# Designing a nanobody against the N,N-dimethylformamidase alpha subunit

The target is the N,N-dimethylformamidase alpha subunit from Sphingomonadales, or possibly one domain of it: MQYPQAIRDRQADYVFMFDRRLAQKLATTITERMIEEHRRKPLGQHSDALERVLNFFRRGGLAGKVGIFQPDPARPVYRLIRFPGVRGGSATIIDGEPATSLAEAHHAAFLQRIADLNAQLAGDEA

The binder is a nanobody that starts as: QVQLVESGGGLVQAGGSLRLSCAASGRTFSIYAMGWFRQAPGKEREFVAVVLWNSGSTDYAHSVKGRFTISRDNAKNTVYLQMNSLKPEDTAVYYCAVITYTPRGRRPLYWGQGTQVTVSS

Residues are numbered sequentially along each chain, with no antibody numbering scheme. The site is mostly helical, taking in the target's stretches from Ala27 to Arg39 and Glu104 to Ala122, along with Glu97 in a loop. Glutamates sit there among hydrophobic residues such as Ile35, Leu111 and Ile114, and the starting binder meets them through its CDR2 and CDR3 loops.

All the structures here, and every gain, loss or tie, are computed estimates rather than measurements. Each trial makes one change to the incumbent, the best binder so far.

## Tryptophan in place of Tyr101

What does tryptophan in place of Tyr101, in CDR3, mean for binding? Much weaker binding is predicted. Tyrosine hydrogen-bonds to the target's Glu32 and packs against Glu32 and Leu111. The variant has no reliable pose, perhaps because its larger ring cannot reproduce that fit. The starting design remains the incumbent.

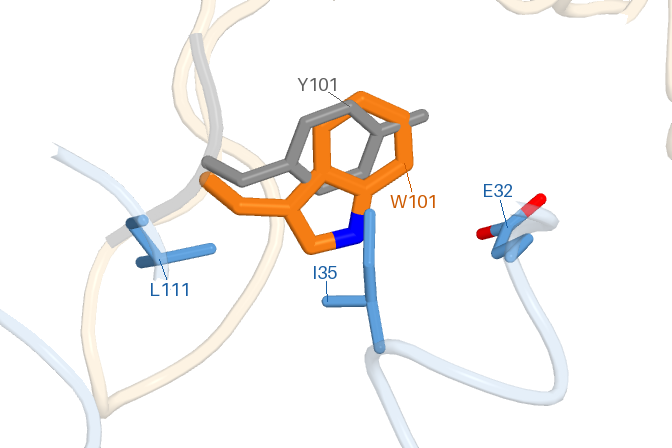
Tryptophan in place of Tyr101, with the old side chain gray, the new one orange, and the target's Glu32, Ile35 and Leu111 blue. The close-ups each come from a single predicted structure, whose polar contacts are dashed; only those that persist from model to model count as bonds in the text.

## Asparagine in place of Asp59

Asparagine in place of Asp59, in CDR2: keep or toss? Keep; predicted binding improves. Aspartate holds a negative charge near the target's Glu32, whereas the similarly sized, neutral amide hydrogen-bonds to it. Trading repulsion for attraction apparently outweighs a lost salt bridge between the binder's Arg104 and the target's Glu104. This variant becomes the incumbent.

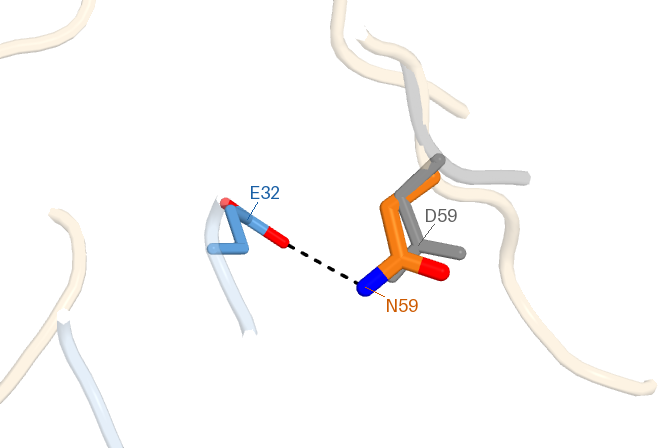
Asparagine in place of Asp59, beside the target's Glu32.

## Aspartate in place of Ser30

Does aspartate in place of Ser30, in CDR1, strengthen or weaken the complex? Neither, by prediction. Serine only grazes the target's Ala122 and Glu125, while aspartate rests against Ala119. The binder's Tyr32 gains contacts with the target's Leu111, Ile114 and Ala115, but its Ile31 and Trp53 lose packing on that helix. These effects may cancel, and Ser30 stays.

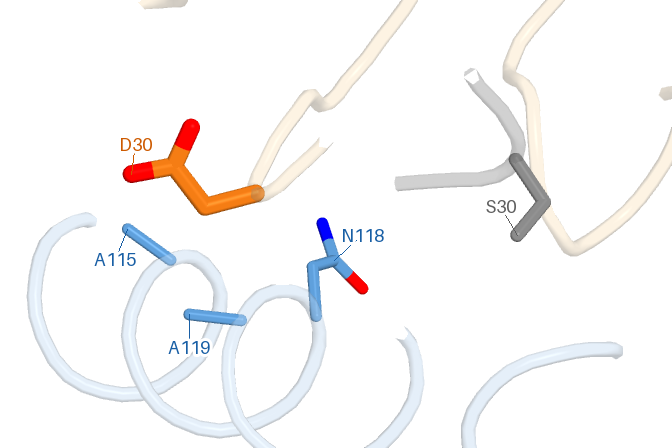
Aspartate in place of Ser30 near the target's Ala115, Asn118 and Ala119, with the old binder laid onto the new pose.

## Phenylalanine in place of Leu52

How does binding respond to phenylalanine in place of Leu52, in CDR2? It is predicted to improve. Leucine lies against the target's Thr31; the broader ring also reaches Ile30, Glu32 and Ile35, plausibly covering more nonpolar surface.

The pose shifts too. The binder's Ile31 swaps packing on the target's Asn118 for a backbone hydrogen bond to it. The binder's Tyr32 meets the target's Ile35 and hydrogen-bonds to the backbone of Leu111, while the binder's Trp53 leaves the target's Ile114 and Asn118. The new incumbent carries Phe52 and Asn59.

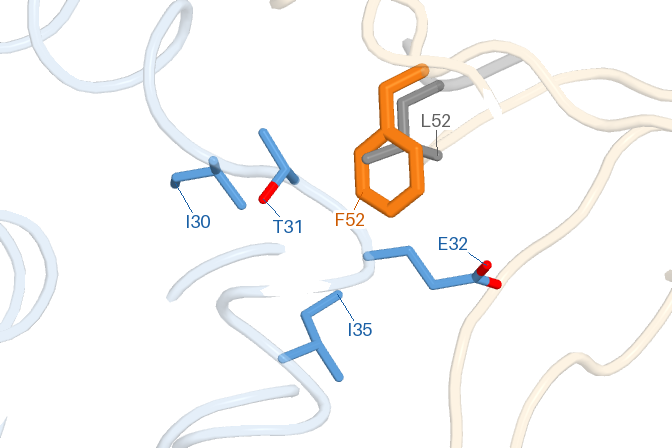
Phenylalanine in place of Leu52, with the target's Ile30, Thr31, Glu32 and Ile35.

## Aspartate in place of Asn59

Is aspartate in place of Asn59 one to keep or to toss? Toss; computed binding worsens. The hydrogen bond to the target's Glu32 gives way to like charges side by side, so the preference for the neutral amide holds with Phe52 present.

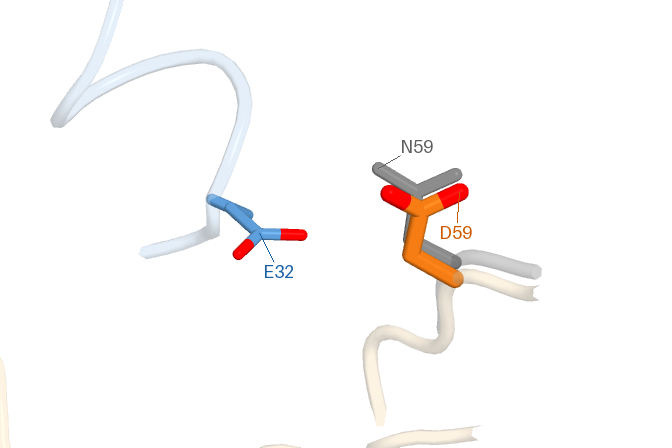
Aspartate in place of Asn59, next to the target's Glu32.

## Proline in place of Ser57

Does proline in place of Ser57, in CDR2, tighten or loosen binding? It loosens it greatly in the prediction, so serine stays. Serine sits against the target's Thr31. Proline touches both Thr31 and Thr28, while the binder's Tyr32 loses the target's Ile35. The contacts hardly explain so large a drop, though proline's rigid ring may strain the loop.

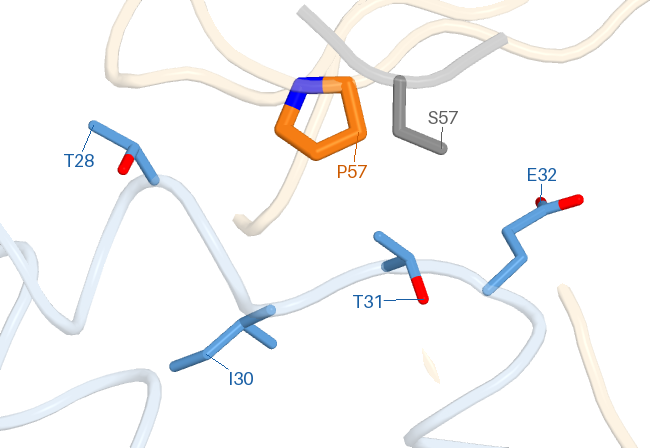
Proline in place of Ser57, with the target's Thr28, Ile30, Thr31 and Glu32.

## Leucine in place of Ile31

What follows from leucine in place of Ile31, in CDR1? Predicted binding is about the same. Both residues hydrogen-bond to the target's Asn118 through their backbone, which a swap between similar hydrophobic side chains seems to leave in position. The binder's Ser30 gains packing on the target's Ala119 without evident benefit, and the incumbent keeps isoleucine.

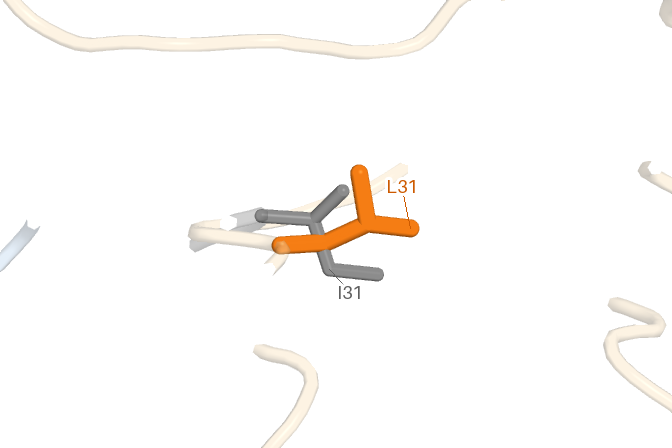
Leucine in place of Ile31, with no target residue close enough to be drawn.

## Phenylalanine in place of Asn59

Phenylalanine in place of Asn59: keep or toss? Toss; modelled binding falls sharply, and no dependable pose emerges. A bulky nonpolar ring cannot supply asparagine's hydrogen bond to the target's Glu32. Avoiding negative charge is evidently only part of what this position needs.

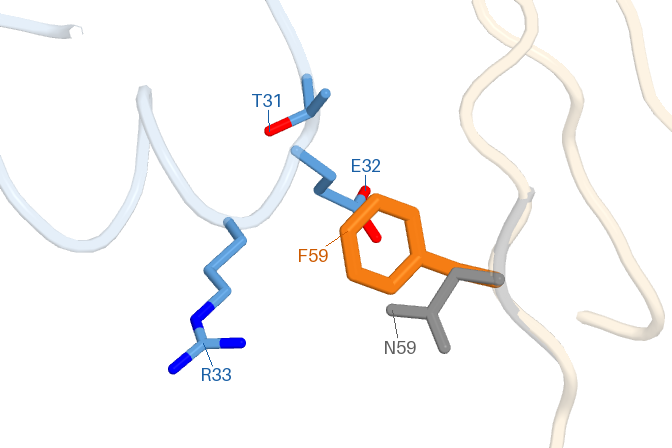
Phenylalanine in place of Asn59, laid onto the earlier design's pose near the target's Thr31, Glu32 and Arg33.

## Threonine in place of Tyr101

Does threonine in place of Tyr101 strengthen or weaken the complex? It is predicted to weaken it severely and is dropped. The incumbent's tyrosine hydrogen-bonds to the target's Glu32 and packs against Glu32 and Ile35. The variant's pose is uncertain; threonine has a hydroxyl, but probably lacks the reach to use it here.

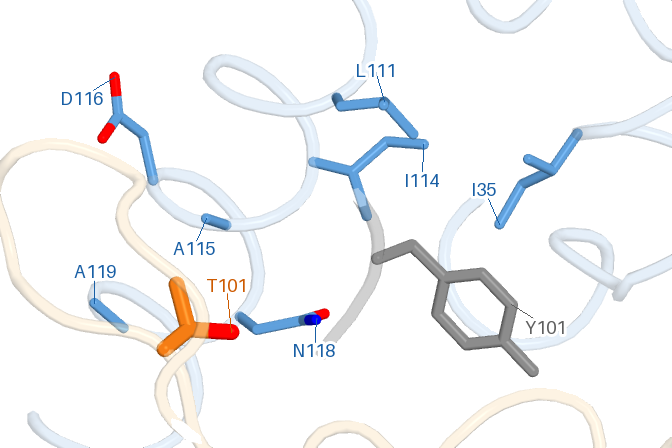
Threonine in place of Tyr101, laid onto the earlier design's pose, with target residues including Ile35, Leu111 and Ile114.

## Phenylalanine in place of Tyr101

What is the effect of phenylalanine in place of Tyr101? Predicted binding declines, so tyrosine stays. The ring still packs against the target's Glu32 and Ile35, but the hydrogen bond to Glu32 is gone. Since the side chains differ only by a hydroxyl, this suggests that the bond itself contributes.

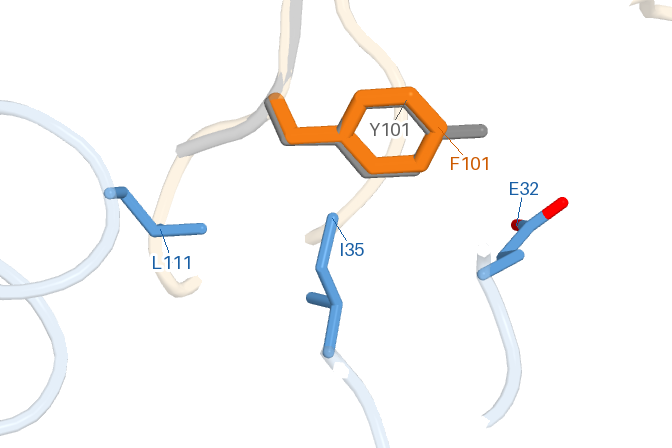
Phenylalanine in place of Tyr101, with the target's Glu32, Ile35 and Leu111.

## Leucine in place of Tyr101

Should leucine in place of Tyr101 be kept or tossed? Tossed; computed binding is far poorer, with no trustworthy pose. Leucine is hydrophobic but offers the target's Glu32 and Ile35 neither a hydroxyl nor a flat ring. Phenylalanine's smaller loss suggests that ring shape matters too.

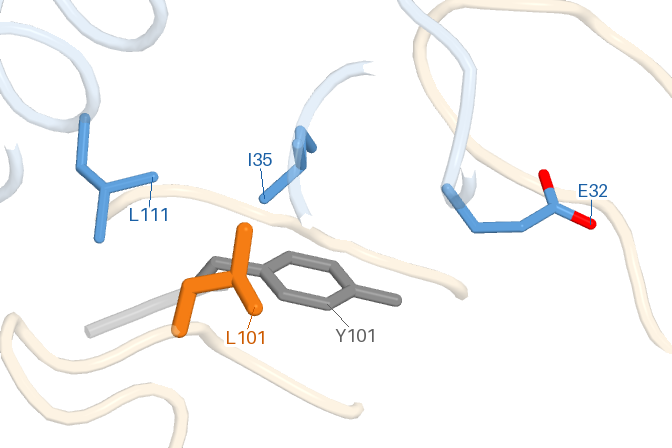
Leucine in place of Tyr101, with the target's Glu32, Ile35 and Leu111.

## Lysine in place of Tyr101

Does lysine in place of Tyr101 help or hurt binding? It hurts badly in the prediction and is set aside. A positive charge could in principle pair with the target's Glu32, yet the variant cannot be placed with confidence. A flexible chain seems a poor substitute for tyrosine's combined packing and hydrogen bonding.

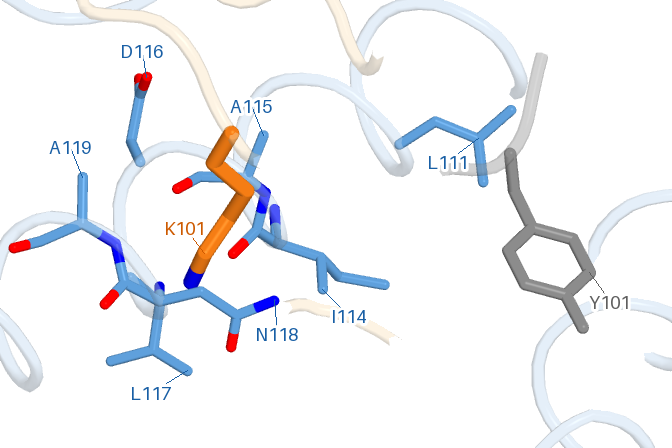
Lysine in place of Tyr101, laid onto the earlier design's pose, with target residues including Leu111, Ile114 and Asn118.

## Tyrosine in place of Ser30

What does tyrosine in place of Ser30 do to binding? It reduces predicted binding substantially, so serine remains. Serine skims the target's Ala115, Asn118 and Ala119, while tyrosine packs against Ala119. The binder's Tyr101 gains the target's Leu111, but its Pro103 loses that contact and its Tyr32 loses the target's Ile35. The large ring may unsettle neighboring packing in a way the smaller aspartate does not.

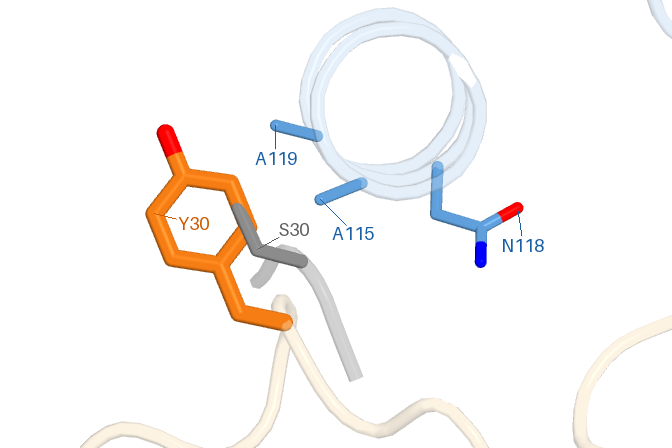
Tyrosine in place of Ser30, near the target's Ala115, Asn118 and Ala119.

## Tyrosine in place of Phe29

Tyrosine in place of Phe29, in CDR1: keep or toss? Toss; expected binding drops steeply, and the pose becomes unreliable. Phenylalanine only brushes the target's Ala122, so contacts do not explain this. The residue often points into a nanobody's core, where an added hydroxyl could disturb the loop's support.

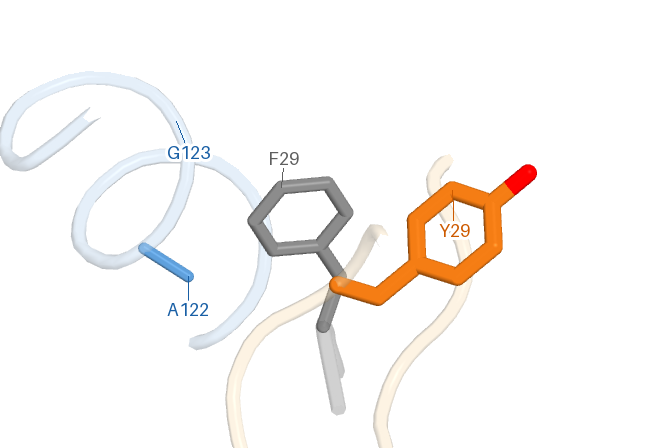
Tyrosine in place of Phe29, laid onto the earlier design's pose near the target's Ala122 and Gly123.

## Arginine in place of Ile31

Does arginine in place of Ile31 strengthen or weaken the complex? It weakens the modelled complex greatly and is discarded. Arginine packs against the target's Asn118 and Ala119, but the backbone hydrogen bond to Asn118 disappears. Unlike leucine, this long, charged side chain may pull the backbone out of position.

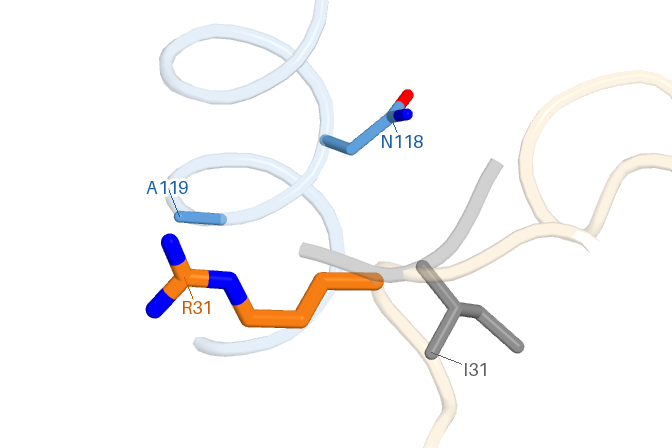
Arginine in place of Ile31, with the target's Asn118 and Ala119.

## Arginine in place of Ser57

How does binding fare with arginine in place of Ser57? It is predicted to be much weaker, and serine stays. The variant has no convincing pose to inspect. Serine fits against the target's Thr31, where a long, charged side chain may be hard to accommodate.

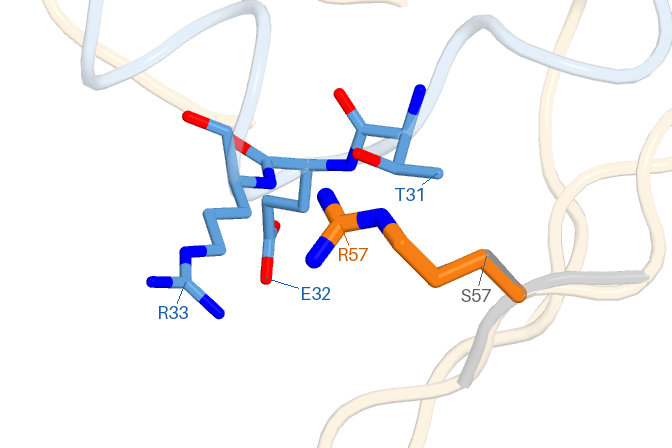
Arginine in place of Ser57, laid onto the earlier design's pose near the target's Thr31, Glu32 and Arg33.

## Aspartate in place of Ser57

Aspartate in place of Ser57: keep or toss? Toss; predicted binding is far worse. Aspartate makes only glancing contact with the target's Thr31. The binder's Asn54, Ser55 and Tyr101 gain packing, but its Ile31 loses the hydrogen bond to the target's Asn118, and its Tyr32 and Asn54 leave the target's Ala115 and Ala27, respectively. With proline and arginine also faring poorly, this position seems to need serine's small, neutral, unconstrained form.

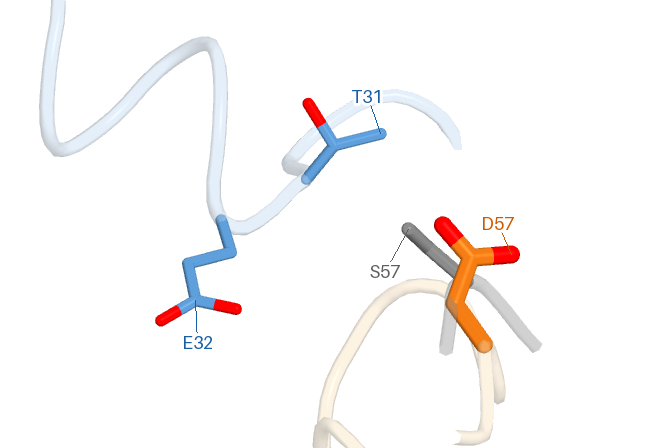
Aspartate in place of Ser57, beside the target's Thr31 and Glu32.

## The overall best design

The best design has phenylalanine in place of Leu52 and asparagine in place of Asp59. It is predicted to bind far better than the start, with a confidently modelled interface: QVQLVESGGGLVQAGGSLRLSCAASGRTFSIYAMGWFRQAPGKEREFVAVVFWNSGSTNYAHSVKGRFTISRDNAKNTVYLQMNSLKPEDTAVYYCAVITYTPRGRRPLYWGQGTQVTVSS

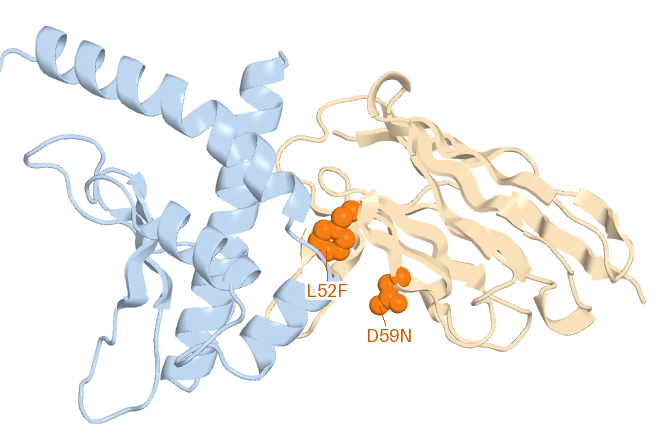
The whole final complex, with the target pale blue, the binder pale orange, and the side chains that differ from the start as orange spheres.

## What this target wants from a binder

The predictions favor surrounding the target's Glu32 with hydrogen-bond donors and positive charge, supplied by the binder's Asn59, Tyr101 and Arg106. Position 59 does best with a neutral amide, and position 101 with tyrosine's ring and hydroxyl together. At position 52, an aromatic ring spanning the target's Ile30 to Ile35 is preferred to leucine.

Along the target's other helix, the binder's Tyr32 packs against Leu111, Ile114 and Ala115, and its Pro103 against Ala108 and Leu111. Isoleucine or leucine at binder position 31 preserves the backbone bond to the target's Asn118. The binder's Asn54 and Ser55 add hydrogen bonds, and its Arg104 pairs with the target's Glu97, though these three, like Tyr32, Pro103 and Arg106, are never varied.

The predictions also favor keeping the binder's Phe29 and Ser57 and a small residue at position 30. They argue against negative charge or a nonpolar ring at 59, arginine at 31, and every replacement tried for Tyr101.